Nanobody mutations at the interface with a bacterial sulfur carrier protein

Target, a bacterial sulfur carrier protein: MKLRINGEIREFENNLTNVSELLSALKINSRFVAVELNGKVIYKEDFDKTLIKEGDKVEVVSFVGGG

Starting nanobody binder, numbered sequentially along the chain: QVQLQESGGGLVMTGGSLRLSCAVSGRIDGNWFFAWFRQAPGKEREFVSGMLAAGSGAYSADSVKDRFTISRDKTKNTVYLQMNSLKPEDTAVYYCAALRISQASSLDSPGGYAYWGQGTQVTVSS

Predicted structure:
């Protein structure tokens, strides 16, 4: 599966189903993360039920310094 | 482009409460993150609390998470910081800041924010 993540094409060995699986594959452990899928903000309560597909555009931003 | 102006600072006793306001003007469609930062004398500016413009996804620094609550009134285009159980170590200039999610590299670094208010002084006395 190929996705555009933060402006770069990334290829994943496994097909990812939803935003939660994507965040796990990116190894994001931050207590707070903002996700934008194809220009739409996705809230934490919707991560598990928000499907992703081949070629989706994702912006992922998290706390870096101490979050 | 966005313009921010803080108000509501002042002098308060230990254990007291204040509510800071940040008037937001300009285009605020969709994908913005609003944050409060503070800077105590001799210290670096630090993240306090932030939220997505749509009203979900709020977060506060560990030092204030049980005492400070960020909120937004879309009708007034105003972001609030409710500060309860104030302590002398909360004394600082408080800044409102904004960034677009698609242009950000982090949510808790002041260097990632393009828009800032002028600040409002909060002083907590014993």

All structures here are computed, so every effect on binding is a prediction and not a measurement.

1. Predicted affinity following L107->F is lower. In the starting design, L107 of the binder's CDR3 loop packs against target F32, V61, S62 and F63, and its backbone hydrogen-bonds to that of target S62. The mutant yields no reliable model of the complex. Phenylalanine keeps the hydrophobic character but is larger and flatter, which suggests that this site selects for shape as well. The starting design remains the running best.

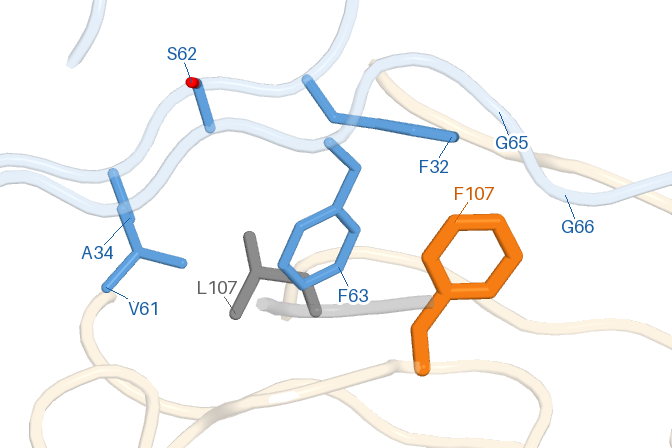
L107->F near target F32, V61, S62 and F63, with the old side chain in gray, the new one in orange and target residues in blue. Each close-up shows one of several predicted models, with close polar atoms joined by dashes; only those that persist from model to model count as bonds in the text.

2. The mutant G57->V + Y59->V is predicted to be affinity-lowering. Both positions lie in CDR2. G57 only grazes target F32, whereas Y59 packs against target R31, F32 and F63 and hydrogen-bonds to R31 and the backbone of target G67. With the valines, no binding pose is well supported. Valine may be too short at 59 or may restrict the loop at 57, but the effects cannot be separated, and both mutations are dropped.

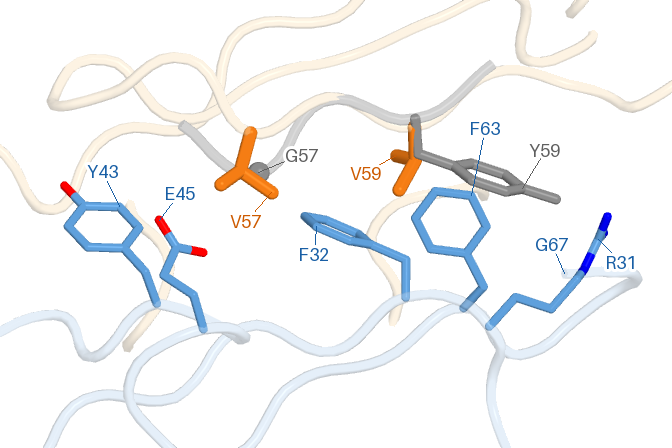
G57->V + Y59->V with target R31, F32, F63 and G67.

3. For G57->R, the predicted verdict is destabilizing for binding. A glycine at the fringe of target F32 gives way to a long, positively charged side chain, and the binder can no longer be placed with confidence. Nearby target R31 and K44 are also positive, but without a dependable structure the cause remains open. The running best keeps G57.

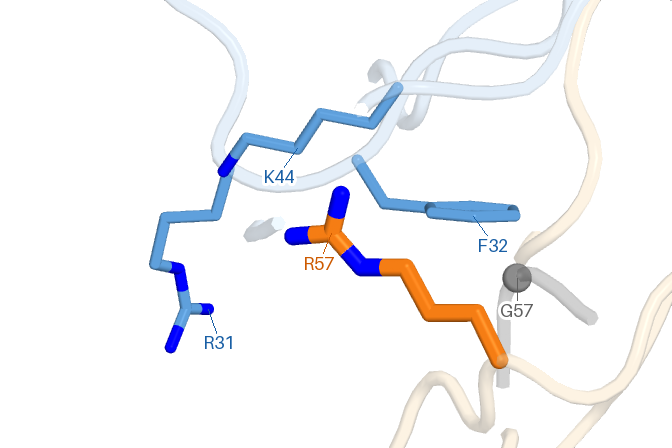
G57->R with target R31, F32 and K44.

4. The S56->G + G57->S mutant is expected to engage the target about as strongly as the running best. In CDR2, S56 hydrogen-bonds to target E45, while its glycine replacement makes no lasting contact. S57 meanwhile packs against target F32, which G57 hardly reaches. Either the gain offsets the loss or neither matters much, and the pair is not adopted.

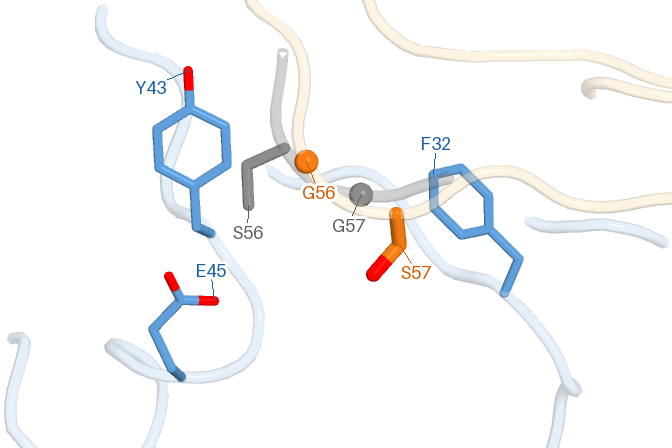
S56->G + G57->S with target F32, Y43 and E45.

5. Computed affinity following G57->S alone is essentially unchanged. The serine now rests against target Y43 instead of F32, so a small polar side chain is tolerated here without an evident benefit. Since the outcome is similar with or without binder S56, its hydrogen bond to target E45 probably contributes little. The starting design still stands.

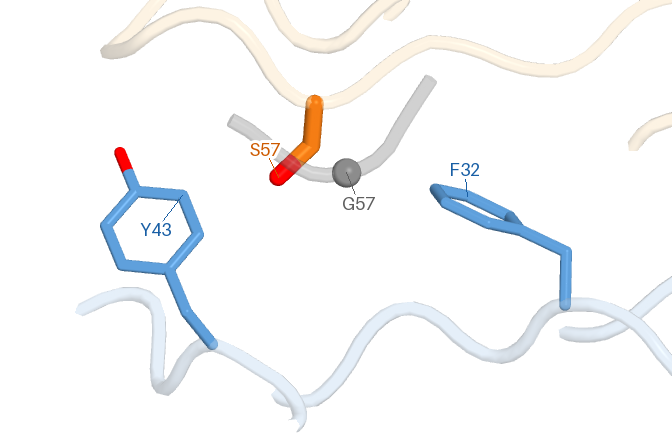
G57->S with target F32 and Y43.

6. The mutation S56->L is classed as affinity-lowering in the prediction. It removes the hydroxyl that bonds to target E45, and no convincing complex emerges. The lost bond is an unlikely explanation by itself, because mutant 4 tolerates glycine here. More plausibly, a bulky nonpolar group fits poorly beside the charged carboxylate of E45. S56 is retained.

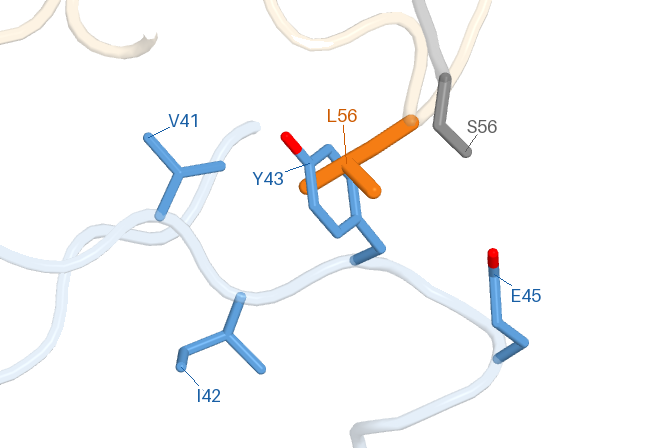
S56->L with target V41, Y43 and E45.

7. The change F33->W is computed to destabilize binding. F33, in CDR1, packs against target F32 in an aromatic pairing. Tryptophan is also aromatic, yet the mutant has no trustworthy bound structure. Its larger ring system may lack room, since binder L52, Y59 and L107 gather around the same target side chain. The running best keeps F33.

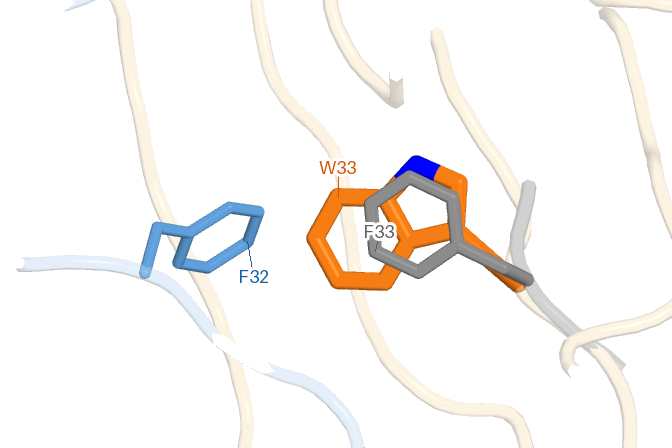
F33->W with target F32.

8. The A58->T + Y59->I mutant is predicted to engage the target more strongly than the running best. CDR2 position 58 only brushes target F32, before and after. I59 preserves the tyrosine's packing against target R31, F32 and F63 but gives up its hydrogen bonds to R31 and the backbone of target G67. Elsewhere, binder S106 loses contact with target V64, and binder L107 with target F63.

These losses do not explain the gain, although they suggest that nonpolar packing at 59 matters more than the hydroxyl. Isoleucine reaches further than the valine of mutant 2, but that mutant also alters position 57, so the comparison is not clean. Neither mutation can be credited alone, and both enter the new running best.

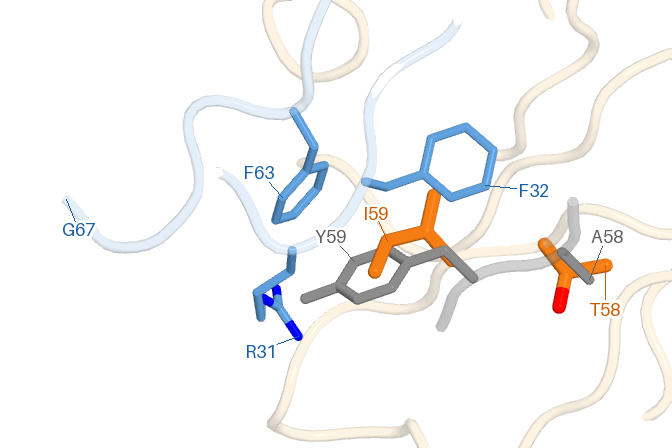
A58->T + Y59->I with target R31, F32, F63 and G67.

9. Predicted affinity following S102->T + L107->D + D108->A is much lower. In the running best, these CDR3 residues meet the final stretch of the target chain. S102 packs against target E59, and L107 against target F32, V61 and S62. D108 lies against target F63 and V64 and hydrogen-bonds to the backbone of target V64 and G65.

The mutant has no credible pose. Aspartate at 107 would bring charge into a largely nonpolar site, and alanine at 108 has no side-chain group to accept hydrogen bonds. Either could be costly, and the share of T102 is unknown. None is kept.

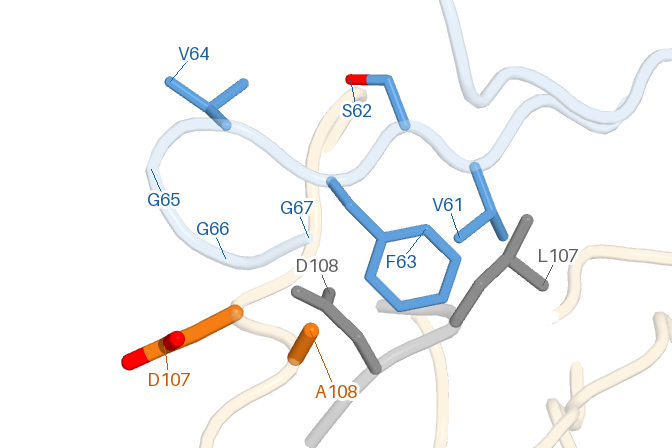
L107->D + D108->A with target V61, S62, F63, V64 and G65.

10. Modeling marks T58->P as affinity-lowering. T58 makes only glancing contact with target F32, so there is little direct interaction to lose, yet the proline mutant cannot be positioned reliably. Proline restricts the backbone and lacks an amide hydrogen, so it may distort the segment that presents binder I59. T58 stays.

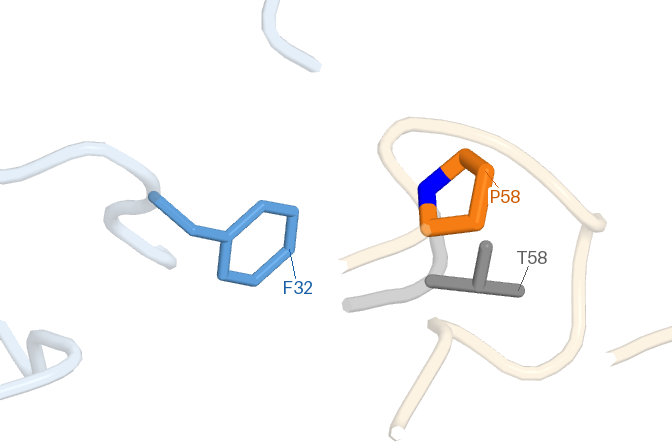
T58->P with target F32.

11. For D108->L, the predicted verdict is strongly destabilizing for binding. Leucine might in principle continue the packing against target F63 and V64, but it cannot reproduce the aspartate's hydrogen bonds to the backbone of target V64 and G65. No dependable complex is found. Together with mutant 9, this suggests that the position needs a hydrogen-bond acceptor despite its nonpolar neighbors. The running best is unchanged.

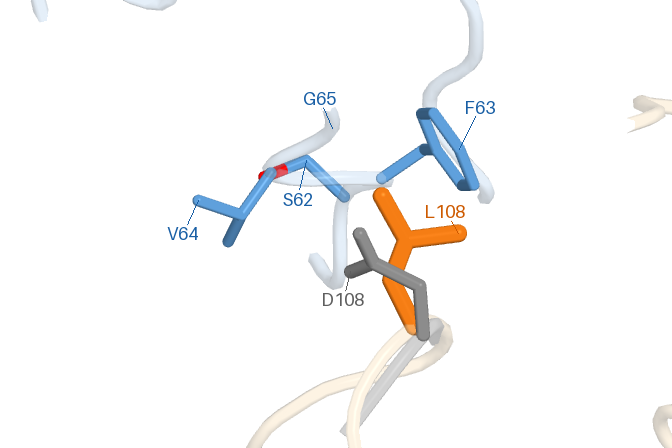
D108->L with target F63, V64 and G65.

12. The N31->Q mutant is expected to bind less strongly than the running best. N31, in CDR1, hydrogen-bonds to target E36 and the backbone of target G39 while packing against target V41. Glutamine offers the same amide one methylene further out, and the bound pose becomes uncertain. Hydrogen bonds depend closely on distance and angle, so the extra length probably puts the amide out of register. N31 is kept.

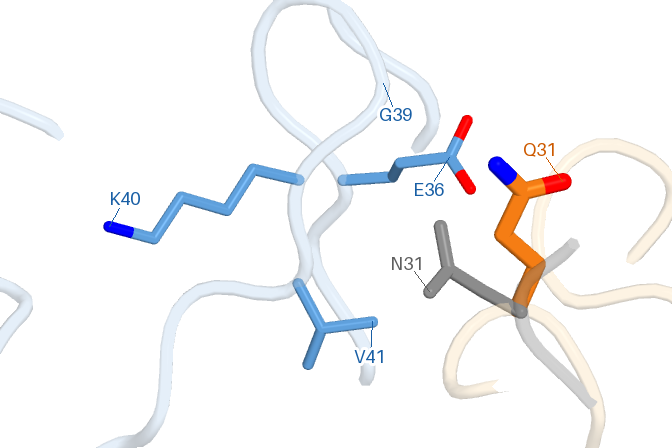
N31->Q with target E36, G39 and V41.

13. Computed affinity following L107->K is far lower. Lysine replaces the branched hydrocarbon that sits against target F32, V61 and S62 with a flexible chain ending in a positive charge, and no well-defined complex results. Stripping water from that charge in a nonpolar site is a likely penalty. Every replacement tried at 107 accompanies a predicted loss, with the charged ones in the larger losses. Leucine remains.

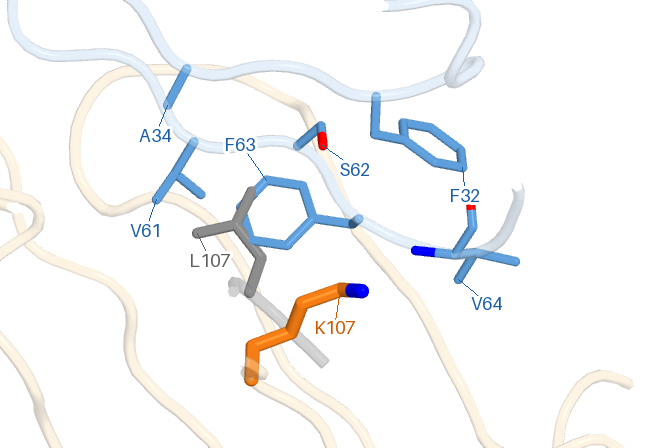
L107->K with target F32, V61 and S62.

14. The mutation A54->G is predicted to be affinity-enhancing. A54, in CDR2, is only marginally in contact with target Y43, whereas G54 forms a hydrogen bond to that residue through its own backbone. Removing the methyl group may let the loop approach more closely or take a conformation less accessible to alanine. The mutant becomes the running best.

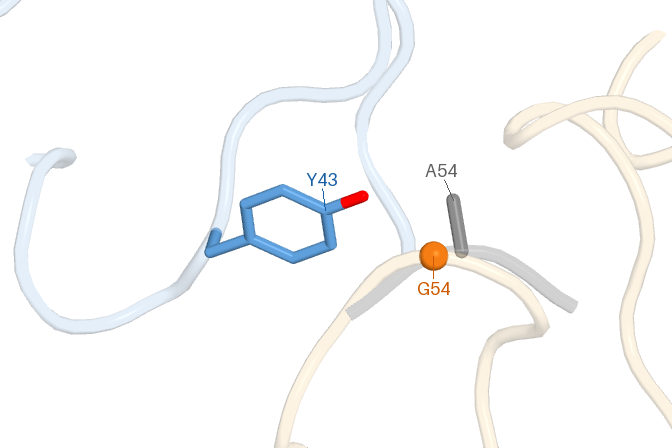
A54->G with target Y43.

15. The change D108->L, now made alongside G54, is computed to be strongly destabilizing for binding. D108 still packs against target F63 and V64 and bonds to the backbone of target V64 and G65, and with leucine the pose is again unresolved. The gain in CDR2 does not appear to relieve the need for these CDR3 hydrogen bonds. D108 is retained.

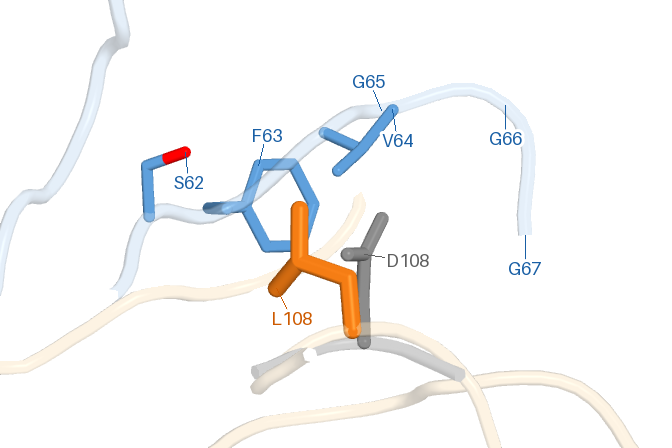
D108->L with target F63, V64, G65 and G66.

16. The G30->E mutant is predicted to engage the target more strongly than the running best. G30, next to N31 in CDR1, lies just within reach of target V41 and Y43. E30 packs against V41, presumably through the methylene groups of its side chain, which could add contact while leaving the carboxylate exposed to water. E30 joins the running best.

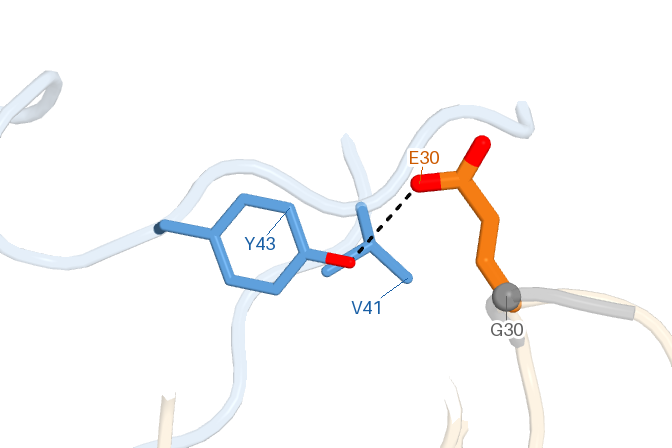
G30->E with target V41 and Y43.

17. Predicted affinity following G57->R + G111->S + G112->S is higher. Where G57 only skims target F32, R57 packs against both F32 and target K44, although this brings its positive charge close to that of the lysine. CDR3 positions 111 and 112 have no persistent target contact as either glycine or serine.

The added packing may outweigh the repulsion, or the serines may help by making CDR3 less flexible. G57->R alone is predicted to weaken the starting design in mutant 3, so the gain cannot be assigned to arginine, whose effect may depend on the mutations around it. All three are carried forward.

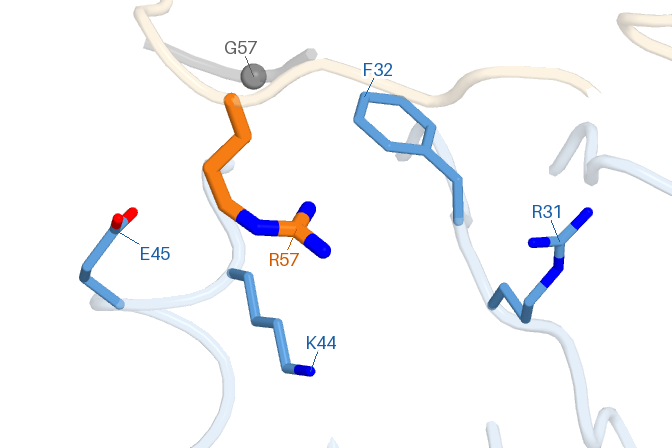
G57->R with target R31, F32 and K44.

18. The mutation P110->V is predicted to be strongly affinity-lowering. Neither proline nor valine at this CDR3 position makes sustained contact with the target, so the contacts do not explain the result. One possibility is that the proline ring holds the loop in the shape that presents binder L107 and D108. P110 is retained.

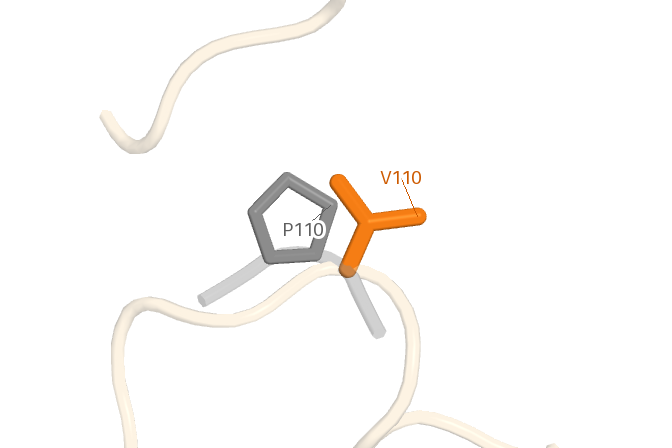
P110->V, with no target residue close enough to be drawn.

The best design overall is mutant 17, which carries G30->E + A54->G + G57->R + A58->T + Y59->I + G111->S + G112->S. It is predicted to bind far better than the starting design, with moderate confidence in the modeled interface.

Final binder: QVQLQESGGGLVMTGGSLRLSCAVSGRIDENWFFAWFRQAPGKEREFVSGMLAGGSRTISADSVKDRFTISRDKTKNTVYLQMNSLKPEDTAVYYCAALRISQASSLDSPSSYAYWGQGTQVTVSS

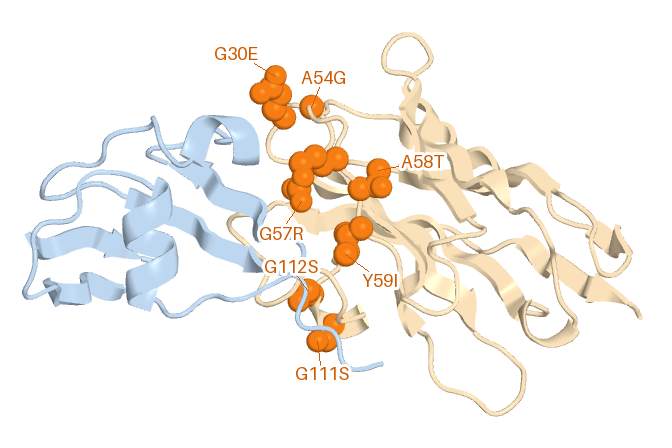
The whole final complex, with the target in pale blue, the binder in pale orange and side chains that differ from the start as orange spheres.

The predictions favor a binder that covers the target's nonpolar surface around F32, V61 and F63 with closely fitted side chains. Leucine at 107 and phenylalanine at 33 are preferred to larger aromatics, and isoleucine serves at 59 without the tyrosine's hydrogen bonds. Binder F47, L52 and I101 add packing against target F63, F32 and Y43, and A34 and V61, respectively, but are not tested by mutation.

The favored polar contacts are aspartate at 108 for the backbone of target V64 and G65, and asparagine at 31 for target E36 and G39. Binder D62, also untested, forms a salt bridge with target R31. At the edge, the models favor glutamate at 30, which in the final complex packs against target V41 and also hydrogen-bonds to target Y43. They favor glycine at 54 as well, although its bond to Y43 is not evident in that complex. Arginine at 57 is supported only in combination with the other mutations.

The predictions disfavor charge at 107, nonpolar residues at 108, a longer amide at 31, a bulky hydrophobe at 56 and proline at 58. They also favor keeping proline at 110, even though it makes no lasting contact with the target.